# Mutating a minibinder against bacterial arsenate reductase

The target was a bacterial arsenate reductase.

Target sequence: MFYLYYGETVPIEVSMPMKKIYHLSSCSTCQRIIKDLQPLTDFELQDIKSEPITTSQLEEMHSLSNSYEALFSKRAVLYRERNLKEQNLTEDDFKDLILEQYTFLKRPVIIVDDQIFIGNSKKVVEAAKKAIHS

Starting binder sequence: SEEERLAIMIQYLFQLQLILVEQLEARKGDPAAEEERARIEAELARVRAEFVRVRREYVRVQRRNAAASGQSPSAQ

Predicted structure:
């Protein structure tokens, strides 16, 4: 995409943000985590409600996580409302659901170069903090 | 430069991943396509592994270049 689409003139850092956080700005937990992770030098932040994730963004996350289920939030209201626990969901199903409704993506998703950190657990946030500031 | 070459390779491998994912989507739920899906899934796994490996190398080269110049690697 970026090379073929951009040809010969696109700067490397402009065309591939290797430091990115997908979050929800109305989520107090996300706000607290992002504040704790400061300084966030060269990070791009994306509020997934106002700027829905794209297929290509989800595929990048998957390439680092090796699982759509790892990215999928079973705490979403729609997970219970649609009775999804009683279904044998496949990786294809998790992908489709995440693209359909932003609440199905775990938050935050933090990409630091070749590493991905998914969710709000203390262990995950501490690992992300170490990766960001090493 | 080596850094630019690796960035191009990352983008190429990422585009290849998107193509392979599209090919799997086109064959979703078709039992007659099971063997073809398996072949595409194997290729996608190889491309994903290479994508992560090259991405890691890109980070190493950026850090090496920054250390040599005393500049931030994100500006290169």
């Amino acid at each position: 995409m970026f090379y073929l689409y951009y040809g010969e003139t696109v700067p490397i850092e402009v065309s591939m943000p290797m430091k990115k956080i997908y979050h929800l700005s109305s989520c107090s937990t996300c706000q607290r985590i992002i504040k704790d992770l400061q300084p966030l030098t060269d990070f791009e932040l994306q509020d997934i409600k106002s700027e829905p994730i794209t297929t290509s963004q989800l595929e990048e996350m998957h390439s680092l996580s090796n699982s759509y289920e790892a990215l999928f939030s079973k705490r979403a209201v729609l997970y219970r409302e649609r009775n999804l626990k009683e279904q044998n969901l496949t990786e294809d199903d998790f992908k489709d659901l995440i693209l359909e409704q932003y609440t199905f993506l775990k938050r935050p998703v933090i990409i630091v170069d070749d590493q991905i950190f998914i969710g709000n657990s203390k262990k995950v946030v501490e690992a992300a903090k170490k990766a960001i500031h090493s | 430069s080596e850094e630019e070459r690796l960035a191009i390779m990352i983008q190429y491998l990422f585009q290849l991943q998107l193509i392979l994912v599209e090919q799997l989507e086109a064959r979703k739920g078709d039992p007659a396509a099971e063997e073809e899906r398996a072949r595409i899934e194997a290729e996608l796994a190889r491309v994903r592994a290479e994508f992560v490996r090259v991405r890691r190398e890109y980070v190493r080269v950026q850090r090496r270049n920054a250390a040599a110049s005393g500049q931030s690697p994100s500006a290169q």

Every structure and every change in binding described here was predicted by computation, and none was measured.

## Mutant 1: R48->M

The predicted interface after R48->M was far less stable than that of the starting design, which remained the reference. On the binder's second helix, R48 had formed a salt bridge with target E59 and had both rested against and hydrogen-bonded to target H62. The mutant could not be placed reliably on the target. Methionine is long but uncharged, so the missing polar interactions were the likely cause.

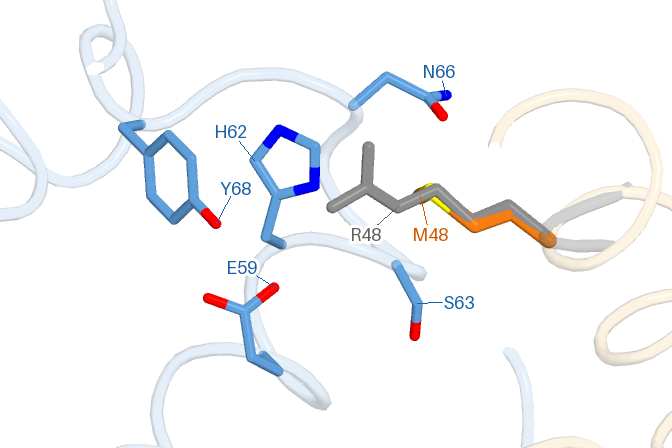
R48->M overlaid on the reference pose, with the old side chain in gray, the new one in orange, and target E59, H62, S63, N66 and Y68 in blue. These views use one predicted model apiece and draw its polar contacts as dashes; the text counts only contacts that most of the models share.

## Mutant 2: V59->M

The computed binding outlook for V59->M was negative, and valine stayed. V59, further along the second helix, had lain against target D113, whereas the methionine mutant had no dependable docked position. A compact side chain may have fitted this spot more easily than a long, flexible one.

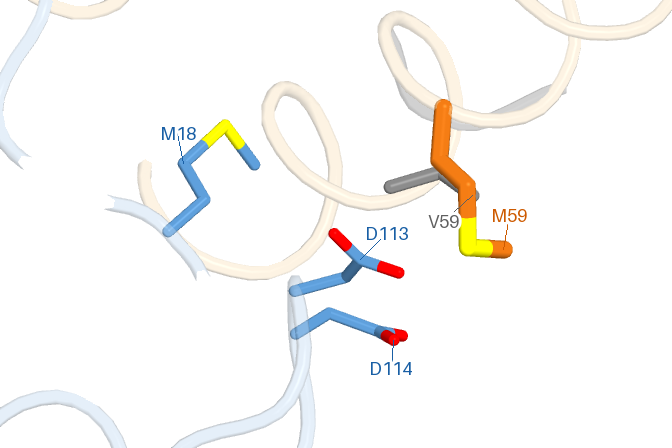
V59->M beside target M18, D113 and D114.

## Mutant 3: S72->N

With S72->N, predicted affinity stayed about level with the reference, and the mutation was not carried forward. Neither serine nor asparagine at this binder loop position made a lasting contact with the target. Elsewhere, binder F14 replaced binder I10 in touching target M16, an exchange with no apparent net effect.

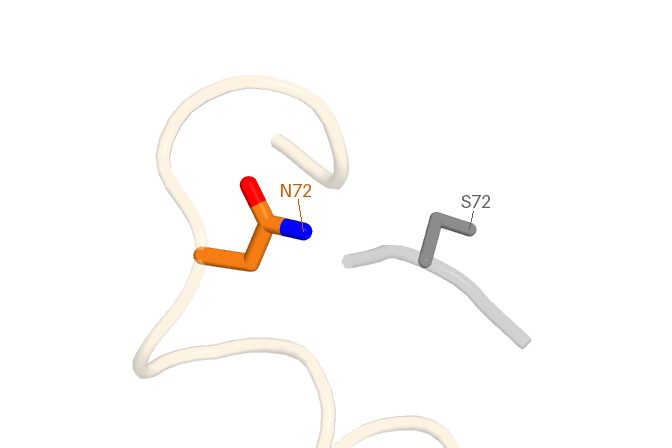
S72->N, with the old binder overlaid on the new pose and no target residue near enough to draw.

## Mutant 4: Y58->L

The Y58->L mutant was predicted to bind better and became the reference. On the second helix, tyrosine had leaned on target M18, which the smaller leucine only grazed. The binder also shifted, bringing its F51 against target E60 and taking its I10 away from target M16. A lighter contact with M18 did not itself explain the gain, which may have come from the altered seating.

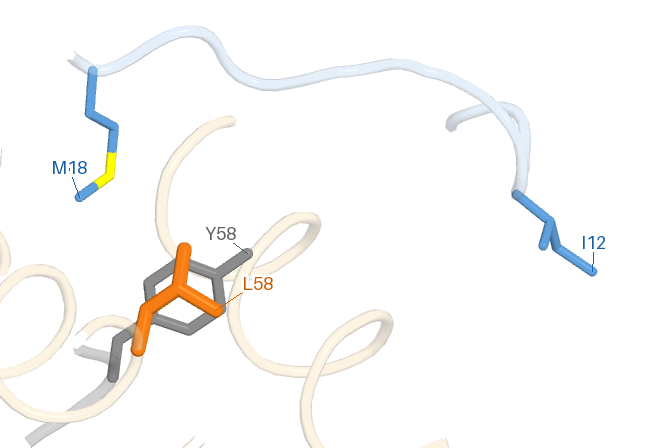
Y58->L with target I12 and M18.

## Mutant 5: E4->D, V21->L and L58->Y

I judged E4->D, V21->L and L58->Y a heavy loss for predicted binding, and none was kept. On the first helix, shortening E4 to aspartate removed its contact with target I12, while L21 touched target E59 as valine had. The restored Y58 sat more fully against target M18. Binder R55 gained target L64, but binder L18 lost target S56 and binder F51 lost target E60. Undoing the previous mutation plausibly contributed, though the three effects could not be separated.

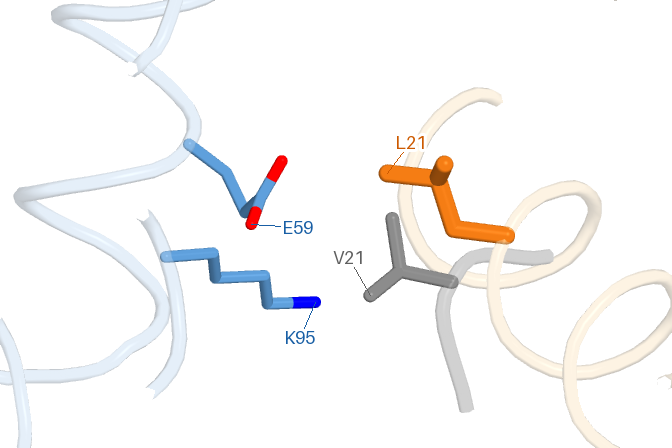
V21->L near target E59 and K95.

## Mutant 6: A7->S, F14->A and V21->A

Our calculations indicated that A7->S, F14->A and V21->A together strongly disfavored complex formation, so the reference stood. All three lay on the first helix. A7 had no stable partner, but F14 had covered target S56 and E60, and V21 had met target E59. No trustworthy complex emerged. Trimming two hydrophobic side chains to methyl groups probably removed much of this helix's contact surface.

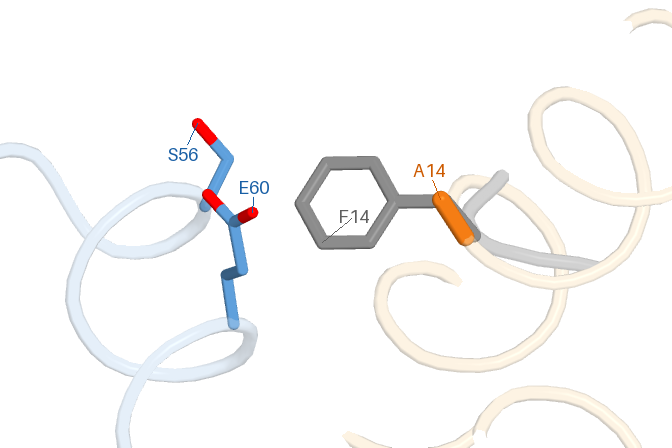
F14->A overlaid on the reference pose, with target S56 and E60.

## Mutant 7: Q15->K, R55->I and R56->H

After Q15->K, R55->I and R56->H, the modelled interface was much less stable, and the set was dropped. Binder Q15 had made no persistent contact. On the second helix, however, R55 had touched target M18 and D114, formed a salt bridge with target E60 and hydrogen-bonded to the backbone of target D113. Its neighbor R56 had paired with target D114. The mutant's placement was uncertain, plausibly because this acidic patch had lost two positive partners.

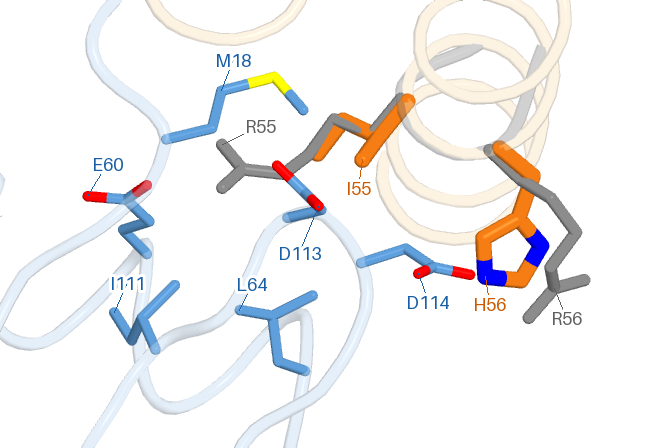
R55->I and R56->H overlaid on the reference pose, near target M18, E60, D113 and D114.

## Mutant 8: F14->D, L18->A and R55->E

For F14->D, L18->A and R55->E, the predicted binding outlook was strongly negative, leaving the reference unchanged. Binder F14 and L18 had between them covered target S56, E59 and E60, while binder R55 had paired with that same E60. The mutant found no convincing position. Besides removing hydrophobic bulk, it brought two carboxylates to an acidic surface, so repulsion was a reasonable suspect.

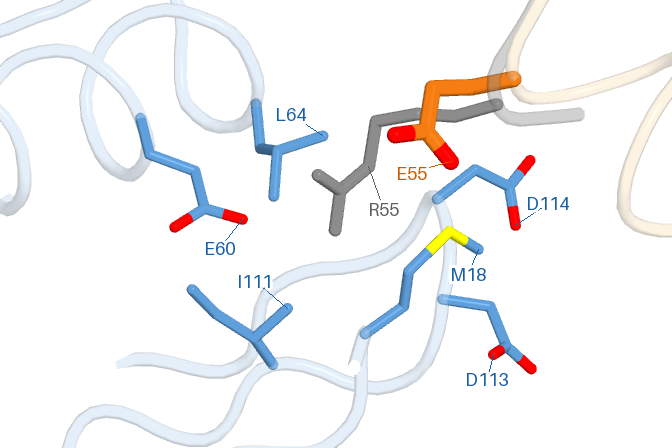
R55->E overlaid on the reference pose, near target M18, E60, D113 and D114.

## Mutant 9: M9->E

M9->E retained roughly the reference's computed affinity and was not adopted on its own. M9, on the first helix, had only brushed target Y3, and glutamate made no sustained contact. Binder Y12 also lost its contact with target Y3, suggesting that this part of the interface contributed little here.

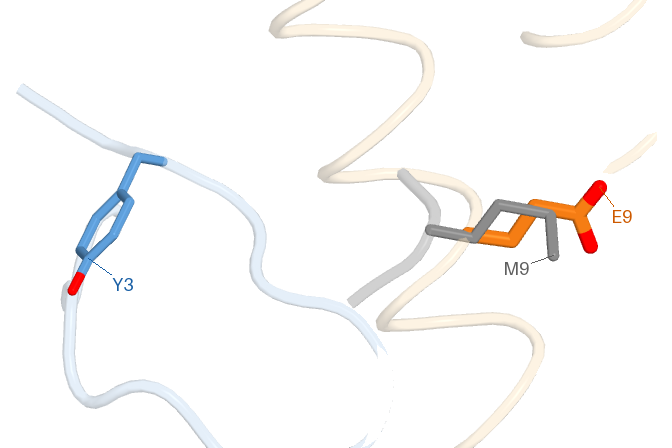
M9->E beside target Y3.

## Mutant 10: V21->E

Compared with the reference, V21->E was predicted to bind far worse, so valine was kept. V21 had sat against target E59, and with glutamate in its place the complex could not be modelled with confidence. Valine can rest on the nonpolar stem of a glutamate, whereas a second glutamate would probably repel it.

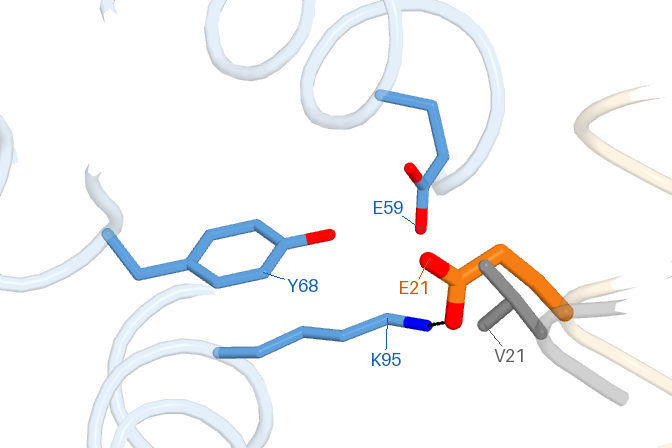
V21->E with target E59, Y68 and K95.

## Mutant 11: E4->L, Q17->V and V52->M

I counted E4->L, Q17->V and V52->M as a large setback for predicted binding, and the reference held. On the first helix, E4 had contacted target I12, and Q17 had skimmed target E59 and S63. On the second, V52 had just reached target S63 and L64. The mutant gave no reliable structure of the complex, and these modest contacts did not identify which mutation mattered.

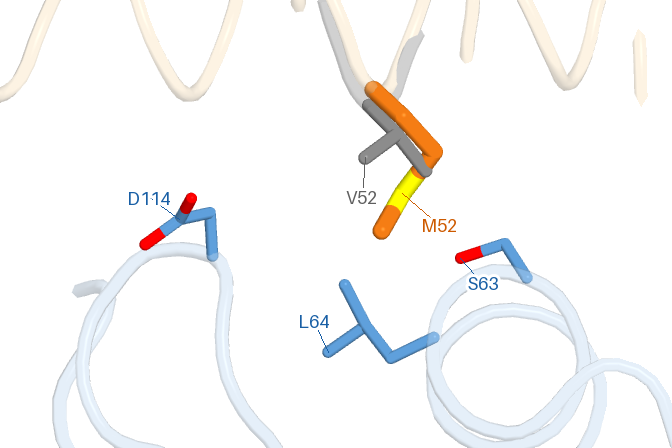
V52->M overlaid on the reference pose, with target S63, L64 and D114.

## Mutant 12: A7->W

The calculations indicated that A7->W favored complex formation, and this mutant became the reference, with L58 still in place. Alanine, early in the first helix, had made no consistent contact, but tryptophan reached target M16 and M18. Flexible methionine side chains fit well against aromatic rings, so the gain probably came from burying more nonpolar surface.

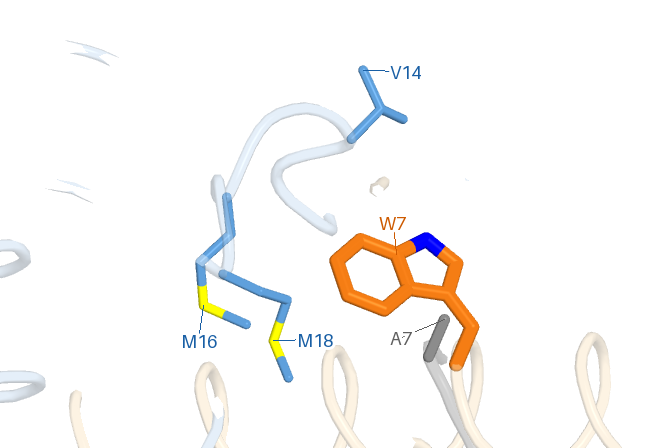
A7->W with target V14, M16 and M18.

## Mutant 13: R55->M

The interface after R55->M was predicted to be far less stable, and arginine stayed. R55 had combined packing against target M18 and D114 with a salt bridge to target E60 and a hydrogen bond to the target's D113 backbone. The mutant had no well-defined binding position. Methionine could in principle supply packing but neither polar interaction, which suggested that arginine's charged tip was the important part.

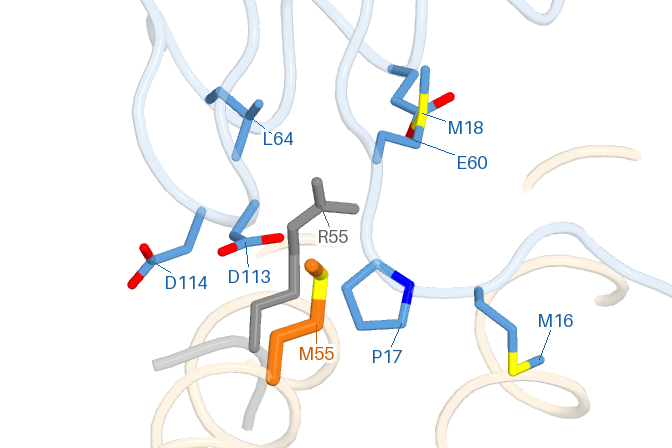
R55->M among target M16, M18, E60, L64, D113 and D114.

## Mutant 14: Q17->R

The modelled binding outlook for Q17->R was sharply negative, and the mutation was discarded. Binder Q17 had made only glancing contact with target E59 and S63, yet the arginine mutant could not be docked dependably. Those contacts did not explain so large a loss. Arginine may have been a poor fit for the space despite the acidic residues nearby.

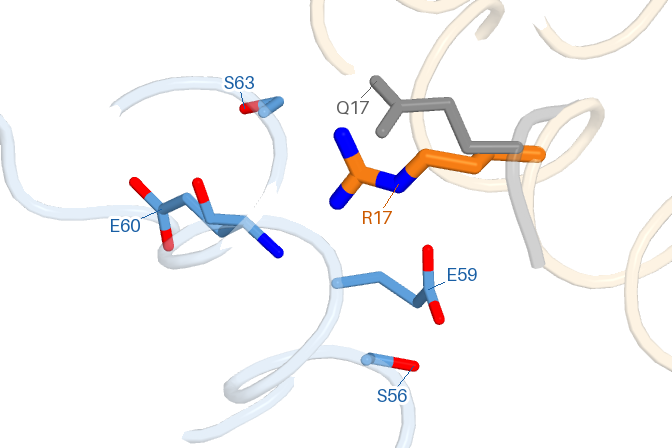
Q17->R near target S56, E59, E60 and S63.

## Mutant 15: M9->E, R56->K and L58->Y

With M9->E, R56->K and L58->Y, predicted affinity improved, and all three entered the new reference. Binder position 9 had no regular partner before or after. K56 preserved arginine's packing and salt bridge with target D114, Y58 made fuller contact with target M18 than leucine had, and binder R63 gained a salt bridge with target D113.

No single mutation could be credited. Leucine had outperformed tyrosine at position 58 before binder W7 also lay against target M18, so the preference there may have depended on the surrounding residues.

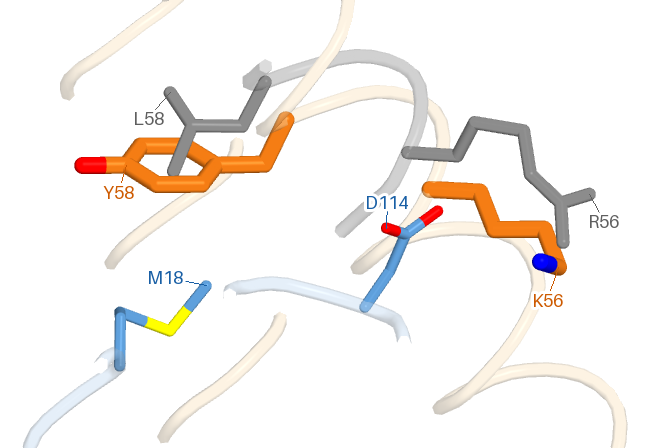
R56->K and L58->Y with target M18 and D114.

## Mutant 16: Q17->A

Set against the new reference, Q17->A was computed to bind far worse and was rejected. Glutamine had again only grazed target E59 and S63, but shortening it left the binder without a credible placement. With both a larger and a smaller residue faring badly, glutamine's particular shape and polarity seemed to matter in a way its contacts did not reveal.

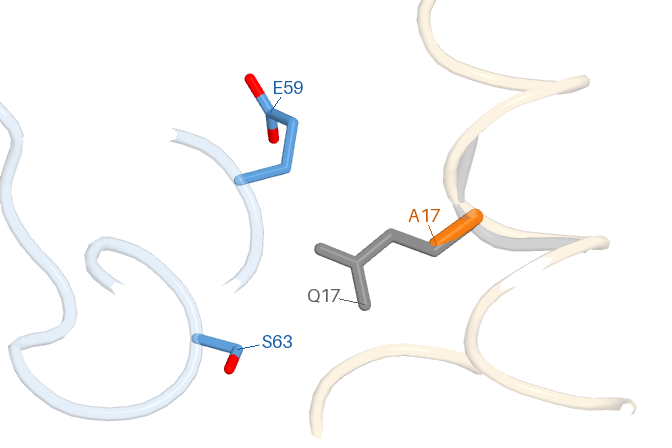
Q17->A overlaid on the reference pose, with target E59 and S63.

## Mutant 17: Q17->A, Q62->R and S74->A

I rated Q17->A, Q62->R and S74->A a severe loss for predicted binding, and none went forward. Neither Q62 on the binder's second helix nor S74 in its tail had held a steady contact, while its Q17 had lightly touched target E59 and S63. The complex was again uncertain. Q17->A had been very damaging alone and could have accounted for this result, with the other mutations providing no rescue.

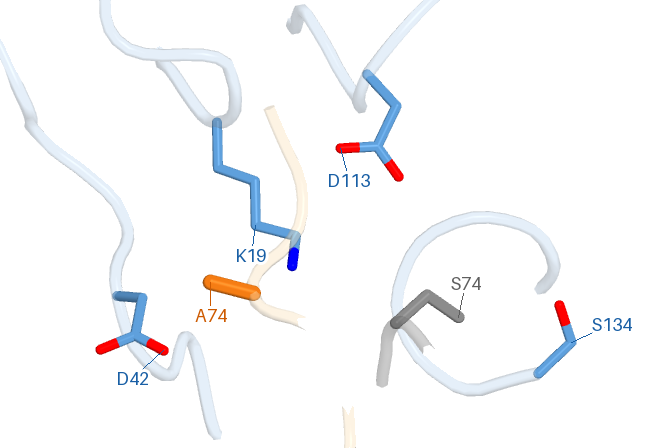
S74->A overlaid on the reference pose, with target K19, D42, D113 and S134.

## Mutant 18: L13->F, L18->F and E43->R

Our calculations indicated that L13->F, L18->F and E43->R disfavored complex formation, so the reference was retained. Binder positions 13 and 43 had lacked stable partners. Now F13, on the first helix, met target Y5 and Y6, while R43, on the second, formed a salt bridge with target E8 and a hydrogen bond to the target's Y6 backbone. Binder F18 touched target T55 and S56, where leucine had touched S56 and E59.

Binder Q11, E25 and F51 also gained interactions with target M16, K95 and E60, respectively. However, binder W7 lost target M16, and binder F14 lost target E59. The added contacts may have been worth less than the packing they displaced.

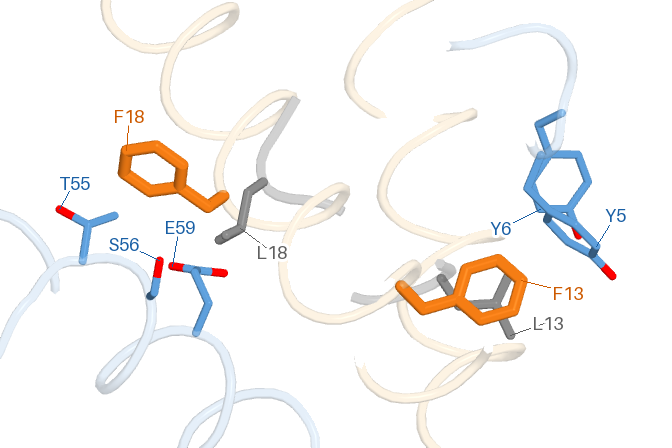
L18->F and L13->F with target Y5, Y6, T55, S56 and E59.

## The final design

Mutant 15 ranked highest overall, with far better predicted binding than the start and a confidently modelled interface. It differed from the start by A7->W, M9->E and R56->K, since position 58 had returned to tyrosine.

Final binder sequence: SEEERLWIEIQYLFQLQLILVEQLEARKGDPAAEEERARIEAELARVRAEFVRVRKEYVRVQRRNAAASGQSPSAQ

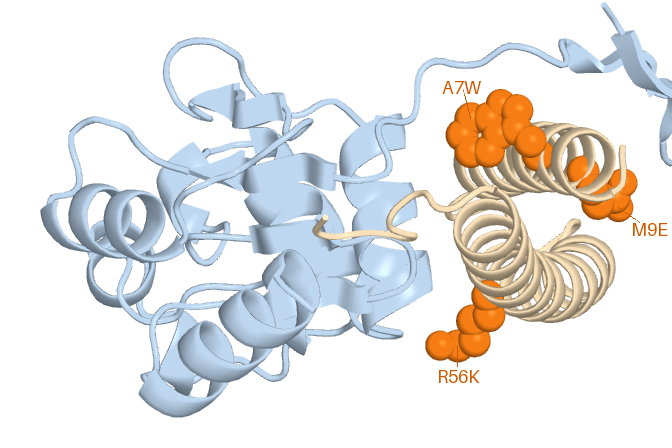
The whole final complex, with the target in pale blue, the binder in pale orange and the side chains that differ from the start as orange spheres.

## What this target wanted from a binder

The predictions favored well-placed positive charges along the binder's second helix. Its R48 paired with target E59 and its R55 with target E60, and methionine could replace neither. Binder position 56 reached target D114 with either arginine or lysine, while binder R63 paired with target D113. A compact valine at binder position 59 was preferred to methionine.

On the first helix, the predictions favored hydrophobic packing: W7 against target M16 and M18, and F14, L18 and V21 across target S56, E59 and E60. Single mutations supported W7 and V21, whereas the evidence for F14 and L18 came only from combinations. Glutamine was strongly preferred at binder position 17 despite its light contacts. Binder positions 9 and 72 tolerated the changes tried, and both leucine and tyrosine at 58 appeared in improved designs.

The predictions argued against placing acidic side chains opposite target E59 and E60, removing the charge of binder R48 or R55, replacing its Q17, or trimming its hydrophobic contacts to alanine. They also cautioned against adding new contacts at the expense of existing packing.